# Antibody Fv substitutions against a Pseudomonas DUF6957 domain-containing protein

The target is a DUF6957 domain-containing protein from Pseudomonas: MAEWVWLDLEAPDLVNDELASEGKQPVMLLVFQVLFDSSTSSKAHWFRTTPLIEFSDGMFFQTENKLYVLVGHGRRKSMSLSAVIRLF

The starting Fv, with each chain numbered sequentially: VH: QVQLQESGPGLVAPSQSLSITCTVSGFDLSMAFINWVRQPPGKGLEWLGMIFFFGGTQYNSALKSRLSISKDNSKSQVFLKMNSLHTDDTARYYCARIVRGVMAYWGQGTTLTVSS VL: DIVLTQSPASLSASVGETVTITCRASGNVDKYLAWYQQKQGKSPQLLVYYADDLADGVPSRFSGSGSGTQYSLKINSLQPEDFGSYYCQHLDPNPYTFGGGTKLEIK

Modelled complex:
């Protein structure tokens, strides 16, 4: 991954409890992804993950469907659910 | 292309339960926010609730005790369940996809009539 | 919860006229407001988002404006296909709320 943001979700207690009941934490990654297409210039966009299940060894971000390996320097931010829904 | 299509029972007796399915295509449900909205005949739009991409839910507080929203990402389906139906629950029920905070895509809706 | 009060509740106008529909919020919504059009027997369709941004494919005769608690939808040079109902919506998902609607009838 080229660039990433560790995003803490500022969610109501009920939403956090629903996440916890599924082994999930109110955290996701925003990833800046550069895609190259032979017919056009490079494409770049932010990609988001599903919620964190387990973070291990300072680099392994496990979600329900995928494992992400964090490399390099990332950023950490906090956002409300209202802000998140308007972002995506 | 993005599509949402609701399907439900059409006619239901009072005190029974409603189950409506929203089948989606043209986008990844596991990364989407889906809302339920209803509209009684000749009346305005009423937001019922939302399911977040991660499975969390929020509901209209006046209806929360009777509502349940769930989904099956593998089937591209979102489910609305409502218990203890009244004749006042007669309405057209819509599902809608949020894009950047806005209900940008709507299904055609399905009509529920609650009558004995 | 934010309450949205639309006015008028209904109006009639002739083709070619200009009409304005208002939406008043019970508190500041910071331009997080959308407008939807619903034609008879159809689903709502997005017209305007974030108070003044026109959705793709919406004719330029539609425009949104406002800030704070006061918002308006303006339709210039009214066309026969513009009749129907119009709803404002606060774009805060905790919870989403709709205005009561405005029914536009074409003479």
């Amino acid at each position: 991954m080229a660039e990433w943001v560790w995003l803490d979700l500022e969610a109501p207690d009920l939403v956090n409890d629903e996440l916890a009941s599924e082994g999930k934490q109110p955290v996701m990654l925003l990833v800046f992804q550069v895609l190259f297409d032979s017919s056009t210039s490079s494409k770049a966009h932010w990609f988001r993950t599903t919620p964190l299940i387990e973070f291990s060894d300072g680099m392994f971000f496990q979600t329900e469907n995928k494992l992400y390996v964090l490399v390099g320097h990332g950023r950490r931010k906090s956002m409300s659910l209202s802000a998140v829904i308007r972002l995506f | 292309q993005v599509q949402l299509q609701e399907s439900g029972p059409g006619l239901v007796a009072p005190s029974q339960s409603l189950s409506i399915t929203c089948t989606v295509s043209g986008f990844d449900l596991s990364m989407a926010f889906i809302n339920w909205v209803r509209q009684p005949p000749g009346k305005g739009l009423e937001w019922l609730g939302m399911i977040f991409f991660f499975g969390g839910t929020q509901y209209n507080s006046a209806l929360k005790s009777r509502l349940s929203i769930s989904k099956d990402n593998s089937k591209s389906q979102v489910f609305l369940k409502m218990n203890s139906l009244h004749t006042d629950d007669t309405a057209r029920y819509y599902c809608a996809r949020i894009v950047r905070g806005v209900m940008a895509y709507w299904g055609q809706g399905t009509t529920l009539t609650v009558s004995s | 919860d934010i309450v949205l009060t639309q006015s008028p509740a209904s109006l009639s106008a002739s083709v070619g006229e200009t009409v304005t529909i208002t939406c008043r919020a019970s508190g500041n919504v910071d331009k997080y407001l959308a407008w939807y059009q619903q034609k008879q027997g159809k689903s709502p369709q997005l017209l305007v988002y974030y108070a003044d941004d026109l959705a793709d494919g919406v004719p330029s005769r539609f425009s949104g404006s406002g800030s704070g608690t006061q918002y308006s939808l303006k339709i210039n040079s009214l066309q026969p296909e513009d009749f129907g109902s119009y709803y404002c919506q606060h774009l805060d998902p905790n919870p989403y709320t709709f205005g009561g609607g405005t029914k536009l009838e074409i003479k």

Every structure and binding outcome here is a computational prediction, not a measurement.

## VH R100W

Does R100W make this a better or a worse binder?

A worse one, by prediction. In CDR-H3, R100 rests against target F88 and shares a backbone hydrogen bond with it. Tryptophan yields no reliable pose, so the cause is uncertain, though its rigid rings may fit poorly here.

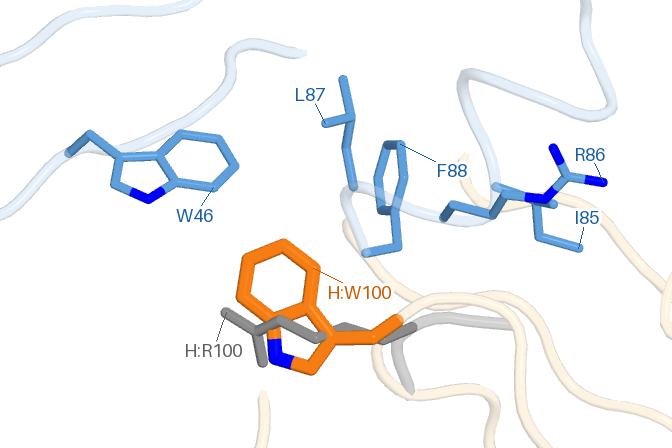
VH R100W near target I85, R86 and F88, with the old side chain gray, the new one orange and target residues blue. In every panel, a dashed line is a polar contact in that particular model; the description keeps to bonds found in a majority of the models.

## VH R100D

Is it true that R100D would impair recognition of the target?

No, predicted recognition stays steady, and the baseline, the best design so far, stands. Aspartate keeps the backbone bond to target F88 but no longer lies against it. VH F33 and F53 now touch F88 and VL Y32 bonds to target R86, while VH M31 loses target R48 and VH F54 loses target L81. The backbone bond seems to matter more than the charge.

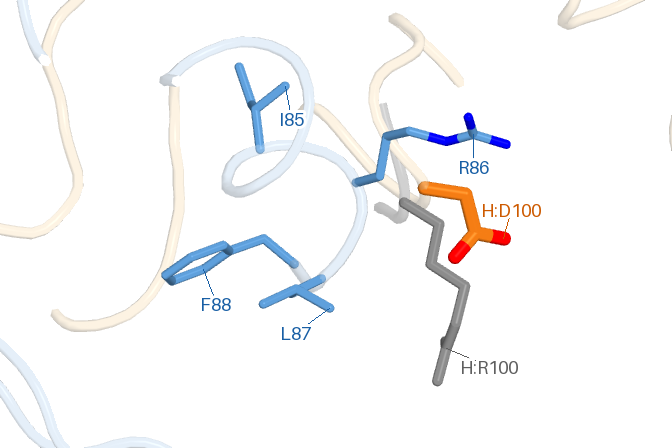
VH R100D near target R86, L87 and F88.

## VH Q58V + VL D92I + VL Y96R

Would Q58V + D92I + Y96R help or hurt the interaction?

They are predicted to hurt it badly. In the baseline, CDR-H2's Q58 grazes target P12, while in CDR-L3, D92 hydrogen-bonds to target S82 and Y96 brushes target I85. The candidate has no dependable pose. Losing a polar bond or putting charge beside isoleucine could contribute, but neither is isolated.

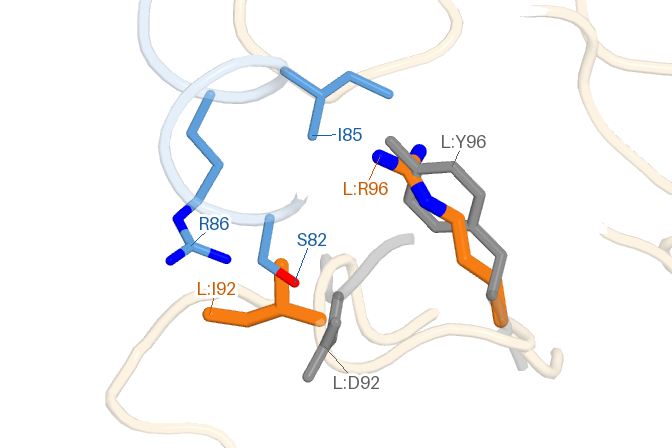
VL D92I + Y96R, overlaid on the baseline pose, near target S82, I85 and R86.

## VH F54W

After F54W, does the Fv bind more or less avidly?

Far more avidly, the prediction says, and this candidate becomes the baseline. In CDR-H2, phenylalanine contacts target V15, L19, P51 and L81. Tryptophan keeps L19 and P51 and trades the others for L9, M28 and T50. Its broader ring system probably fills this mostly hydrophobic patch more completely.

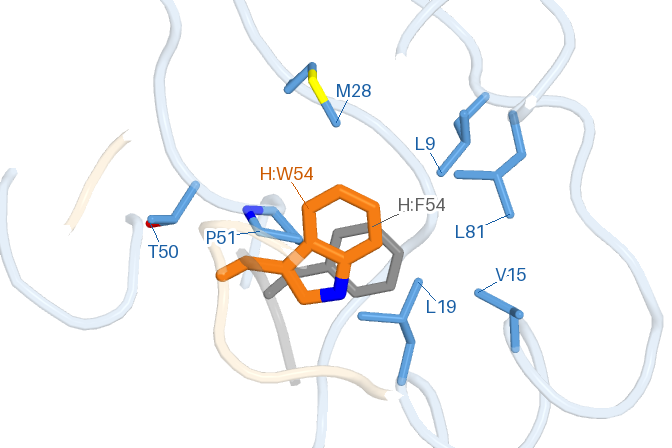
VH F54W among target L9, V15, L19, M28, T50, P51 and L81.

## VL Y32K

Is the binder better or worse with Y32K?

Neither; it is predicted to be comparable, and tyrosine stays. This CDR-L1 ring leans on target R86, whereas lysine only skims target S82. The ring's contact appears dispensable.

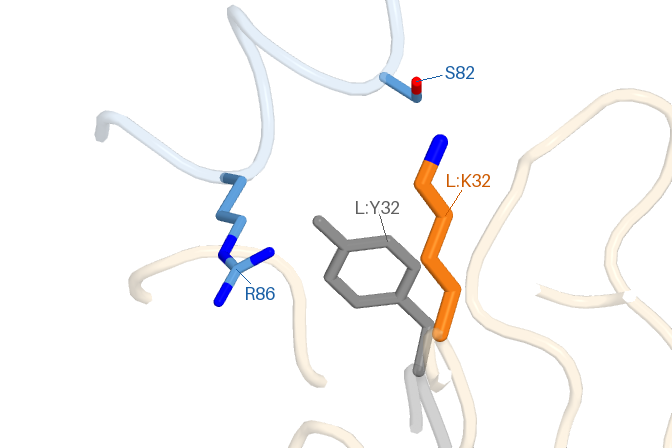
VL Y32K near target S82 and R86.

## VH G56R

Would it be true to say that G56R impairs recognition?

Yes, predicted recognition falls sharply. G56, in CDR-H2, hardly meets target E18. Arginine forms a salt bridge with it and touches target V15, but VH T57 loses its backbone bond to E18, VH F52 leaves V15, and VH W54 swaps target L9 for L81. The new side chain seems to displace its neighbors, at a cost the salt bridge cannot repay.

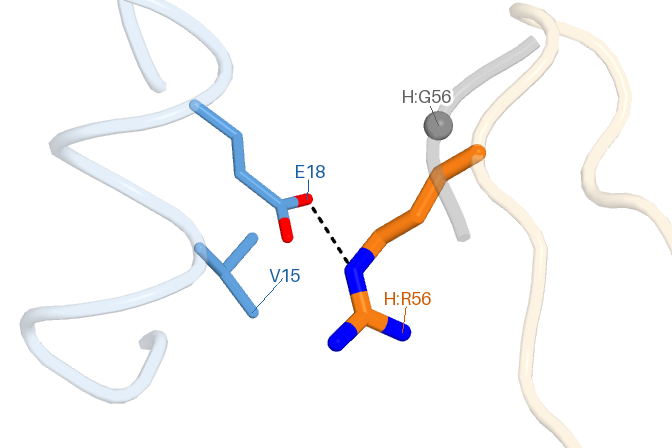
VH G56R beside target V15 and E18.

## VH F33V + VH F53M + VL P93L

Do F33V + F53M + P93L help or hurt?

They hurt greatly in the model. F33 in CDR-H1 covers target I85, F53 in CDR-H2 meets target M28 and R48, and P93 in CDR-L3 sits against target S82 and I85. No trustworthy pose emerges for the candidate. Its replacements are all hydrophobic, which suggests that shape matters too.

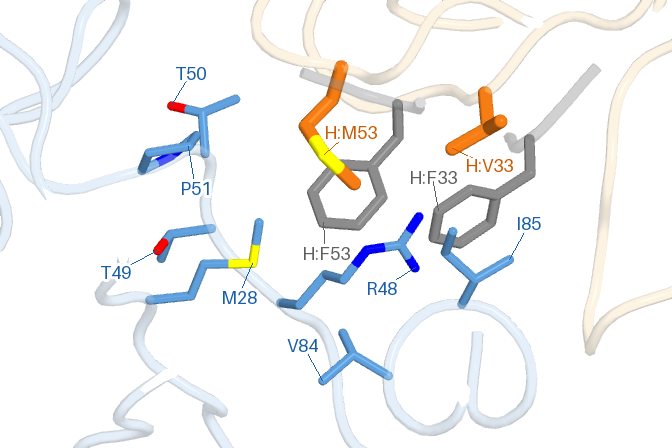
VH F53M + F33V near target M28, R48, T50 and I85.

## VH W54V

Is binding more or less avid after W54V?

Much less avid, by prediction, with no settled pose. Valine is probably too short to span the target surface that tryptophan covers, from L9 and L19 to M28, T50 and P51.

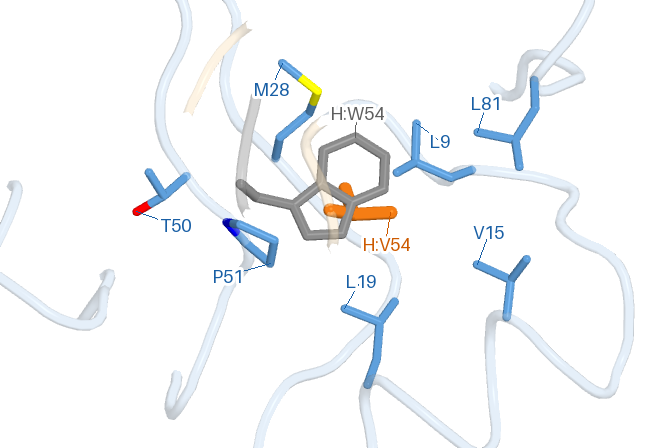
VH W54V near target L9, L19, M28, T50 and P51.

## VH G101V

Does G101V give a better or a worse binder?

A far worse one is predicted. G101 in CDR-H3 makes a backbone-to-backbone hydrogen bond with target I85, and valine leaves the pose unresolved. A branched side chain may obstruct that close approach or disfavor a loop shape that glycine permits.

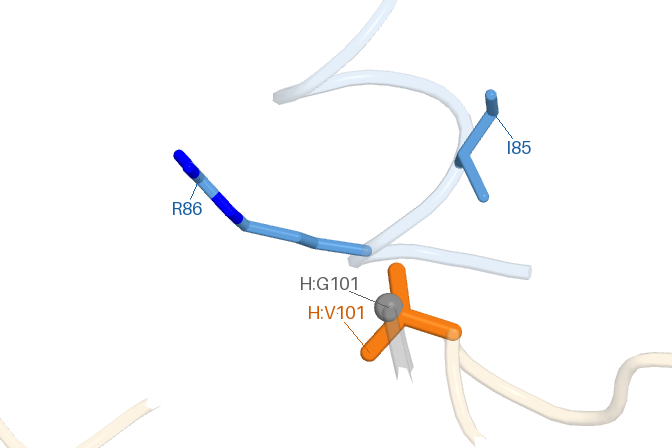
VH G101V near target I85 and R86.

## VH W54F + VL D53N + VL P93Y

Is it true that W54F + D53N + P93Y would impair recognition?

Yes, it is expected to weaken. F54 returns to target V15 and L81, giving up L9, M28 and T50. VL position 53, in CDR-L2, has no lasting target contact either way. Y93 adds target P12 and L81 to proline's contacts, VL L91 gains a backbone bond to target R86, and VH F52 shifts from target V15 to I85. Given the earlier F54W result, losing tryptophan is the likeliest cause.

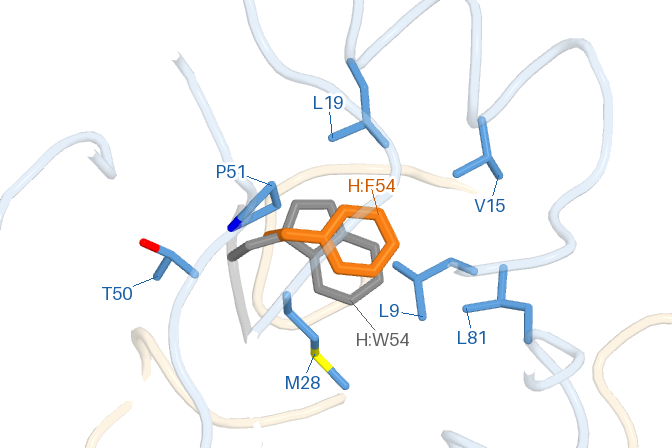
VH W54F among target L9, V15, L19, M28, T50, P51 and L81.

## VH G56E

Would G56E help or hurt the interaction?

It would hurt severely, according to the model. Unlike glycine, glutamate presses against target E18 and L19 and bonds to the L19 backbone, but it brings negative charge close to target E18 and E22. VH T57 loses its hydrogen bonds to E18, and VH W54 trades L19 for target L81. Repulsion may contribute, but arginine also fares badly, pointing to crowding or a backbone that needs glycine.

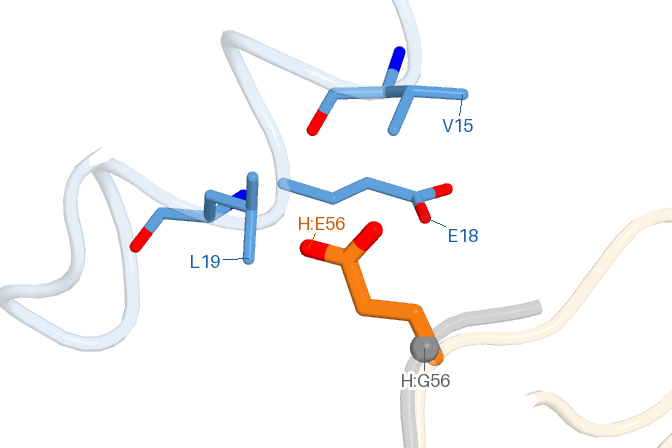
VH G56E beside target V15, E18 and L19.

## VL D92N

With D92N, is the target bound more or less avidly?

More avidly, by prediction, making this the new baseline. Aspartate's hydrogen bond to target S82 gives way to asparagine resting against target R86. VL L91 gains a backbone bond to R86, and VL N94 touches target L81 and bonds to the S82 backbone. The neutral amide seems to let CDR-L3 settle better along this helix.

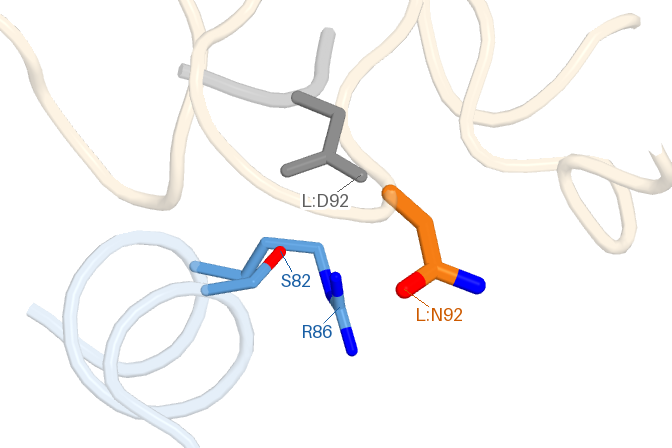
VL D92N near target S82 and R86.

## VH F33V + VH M50L + VH F53T

Do F33V + M50L + F53T make the binder better or worse?

Much worse, in the prediction. F33 and CDR-H2's M50 both contact target I85, while F53 lies against target M28 and R48. The candidate finds no convincing pose. Again two aromatic rings go together, plausibly leaving gaps, but no single substitution can be blamed.

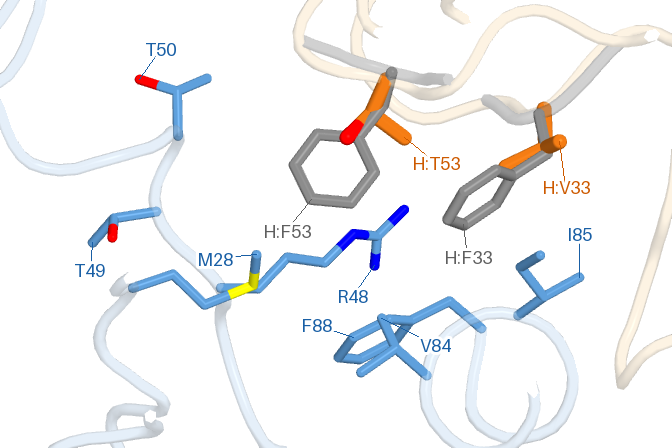
VH F53T + F33V, overlaid on the baseline pose, near target M28, R48 and I85.

## VH F52Y + VH G101A + VL Y96V

Is it fair to say that F52Y + G101A + Y96V impair recognition?

Yes, the predicted loss is large. In CDR-H2, Y52 keeps target L81 but exchanges V15 for I85. A101 retains the backbone bond to I85 and touches target R86. V96 loses tyrosine's contact with I85 and its bond to the target S82 backbone, both present in this baseline. VH W54 also loses target T50, and VL L91 its bond to R86. Gains, including a VL N92 bond to R86, apparently cannot compensate.

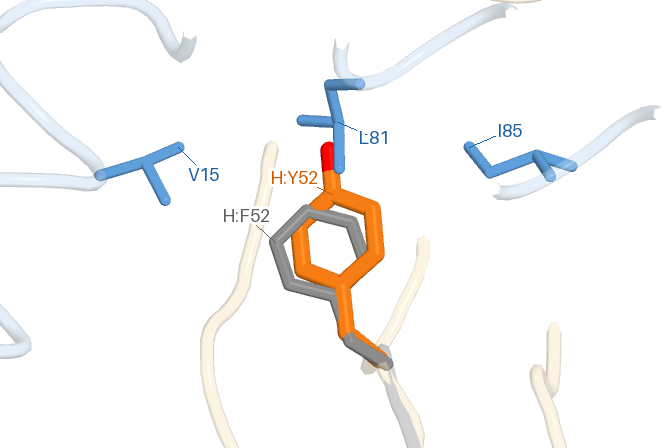
VH F52Y near target V15, L81 and I85.

## VH M31D + VH F53Y + VL L91G

Would M31D + F53Y + L91G help or hurt?

They are predicted to help, and all enter the baseline. D31 in CDR-H1 keeps the backbone bond to target R48 without methionine's packing. Y53 retains R48, exchanges target M28 for T50, and bonds to the target T49 backbone, presumably through its hydroxyl. G91 in CDR-L3 gives up backbone bonds to target S82 and R86, and VL Y96 leaves target I85. Meanwhile VL N92 moves from R86 to a bond with S82, and VH R100 regains contact with target F88. The tyrosine bond is a plausible benefit, but the credit belongs to the combination.

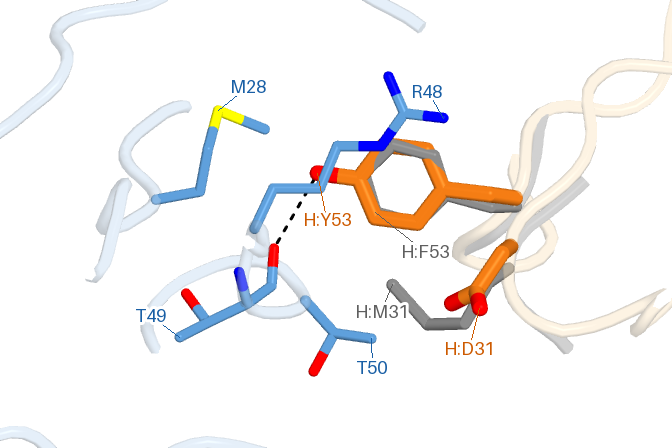
VH F53Y + M31D near target M28, R48, T49 and T50.

## VH G56Y

Does G56Y leave binding more or less avid?

Far less avid, the model suggests. Tyrosine lies against target V15 and E18, which glycine at most grazes, but VH T57 loses its bonds to E18 and VH F52 slips from V15 to target I85. Even an uncharged side chain seems to disrupt this loop.

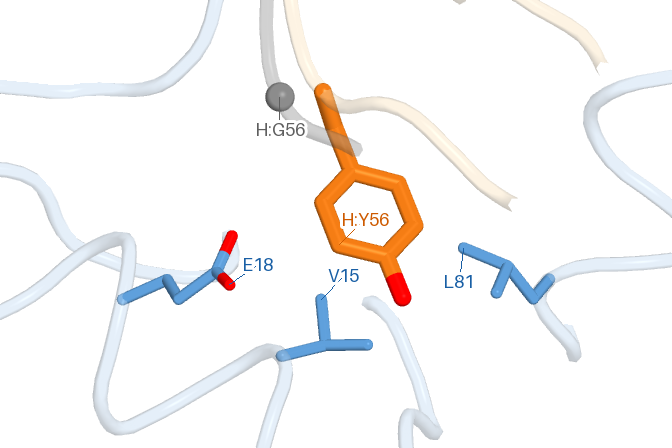
VH G56Y near target V15, E18 and L81.

## VH F52L + VH Y53F + VH G101L

Is the binder better or worse after F52L + Y53F + G101L?

It is predicted to be far worse. L52 keeps target L81 but loses V15. F53 regains target M28 but has no hydroxyl for the T49 backbone. L101 touches target I85 and R86 without glycine's backbone bond. VH K64 also loses target L14, VH R100 its packing with target F88, and VL N94 its bond to target S82. The added hydrophobic contacts appear a poor exchange for these losses.

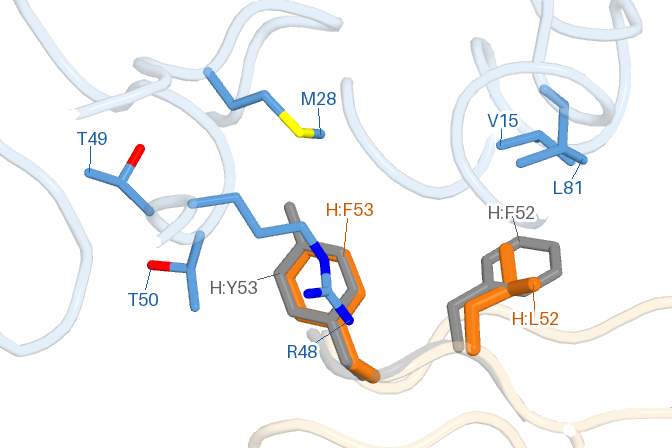
VH Y53F + F52L near target V15, M28, R48, T49, T50 and L81.

## What the predictions favor

Which design comes out best?

The one carrying VH M31D + F53Y + F54W and VL L91G + D92N. It has a confidently modelled interface and is predicted to bind far better than the starting Fv.

Its sequence is: VH: QVQLQESGPGLVAPSQSLSITCTVSGFDLSDAFINWVRQPPGKGLEWLGMIFYWGGTQYNSALKSRLSISKDNSKSQVFLKMNSLHTDDTARYYCARIVRGVMAYWGQGTTLTVSS VL: DIVLTQSPASLSASVGETVTITCRASGNVDKYLAWYQQKQGKSPQLLVYYADDLADGVPSRFSGSGSGTQYSLKINSLQPEDFGSYYCQHGNPNPYTFGGGTKLEIK

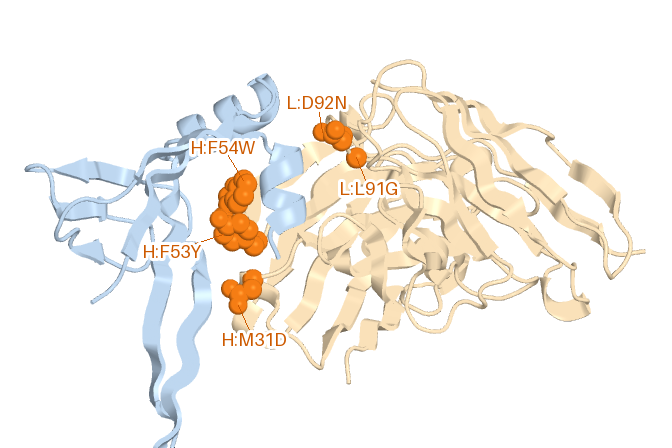
The final complex, with the target pale blue, the binder pale orange and side chains that differ from the start as orange spheres.

What does this target want from a binder?

The predictions favor a large aromatic at VH 54, with tryptophan the best tried, against target L9, L19, M28, T50 and P51. Nearby, VH F52 covers target V15 and L81, and VH F33 and M50 cover target I85, though these are only ever changed in combinations.

Hydrogen bonds support this core: VH T57 to target E18, and the backbones of VH 31, 100 and 101 to target R48, F88 and I85. VH Y53, reaching the target T49 backbone, is favored together with VH D31 and VL G91. Along the target S82 helix, neutral asparagine is preferred to aspartate at VL 92, with VL N94 bonding alongside.

VH 100 tolerates either charge, and VL 32 accepts lysine. The predictions argue against tryptophan at VH 100, shrinking VH 54, removing the rings at VH 33 and 53 together, and replacing the glycines at VH 56 and 101, even when a new side chain makes contacts of its own.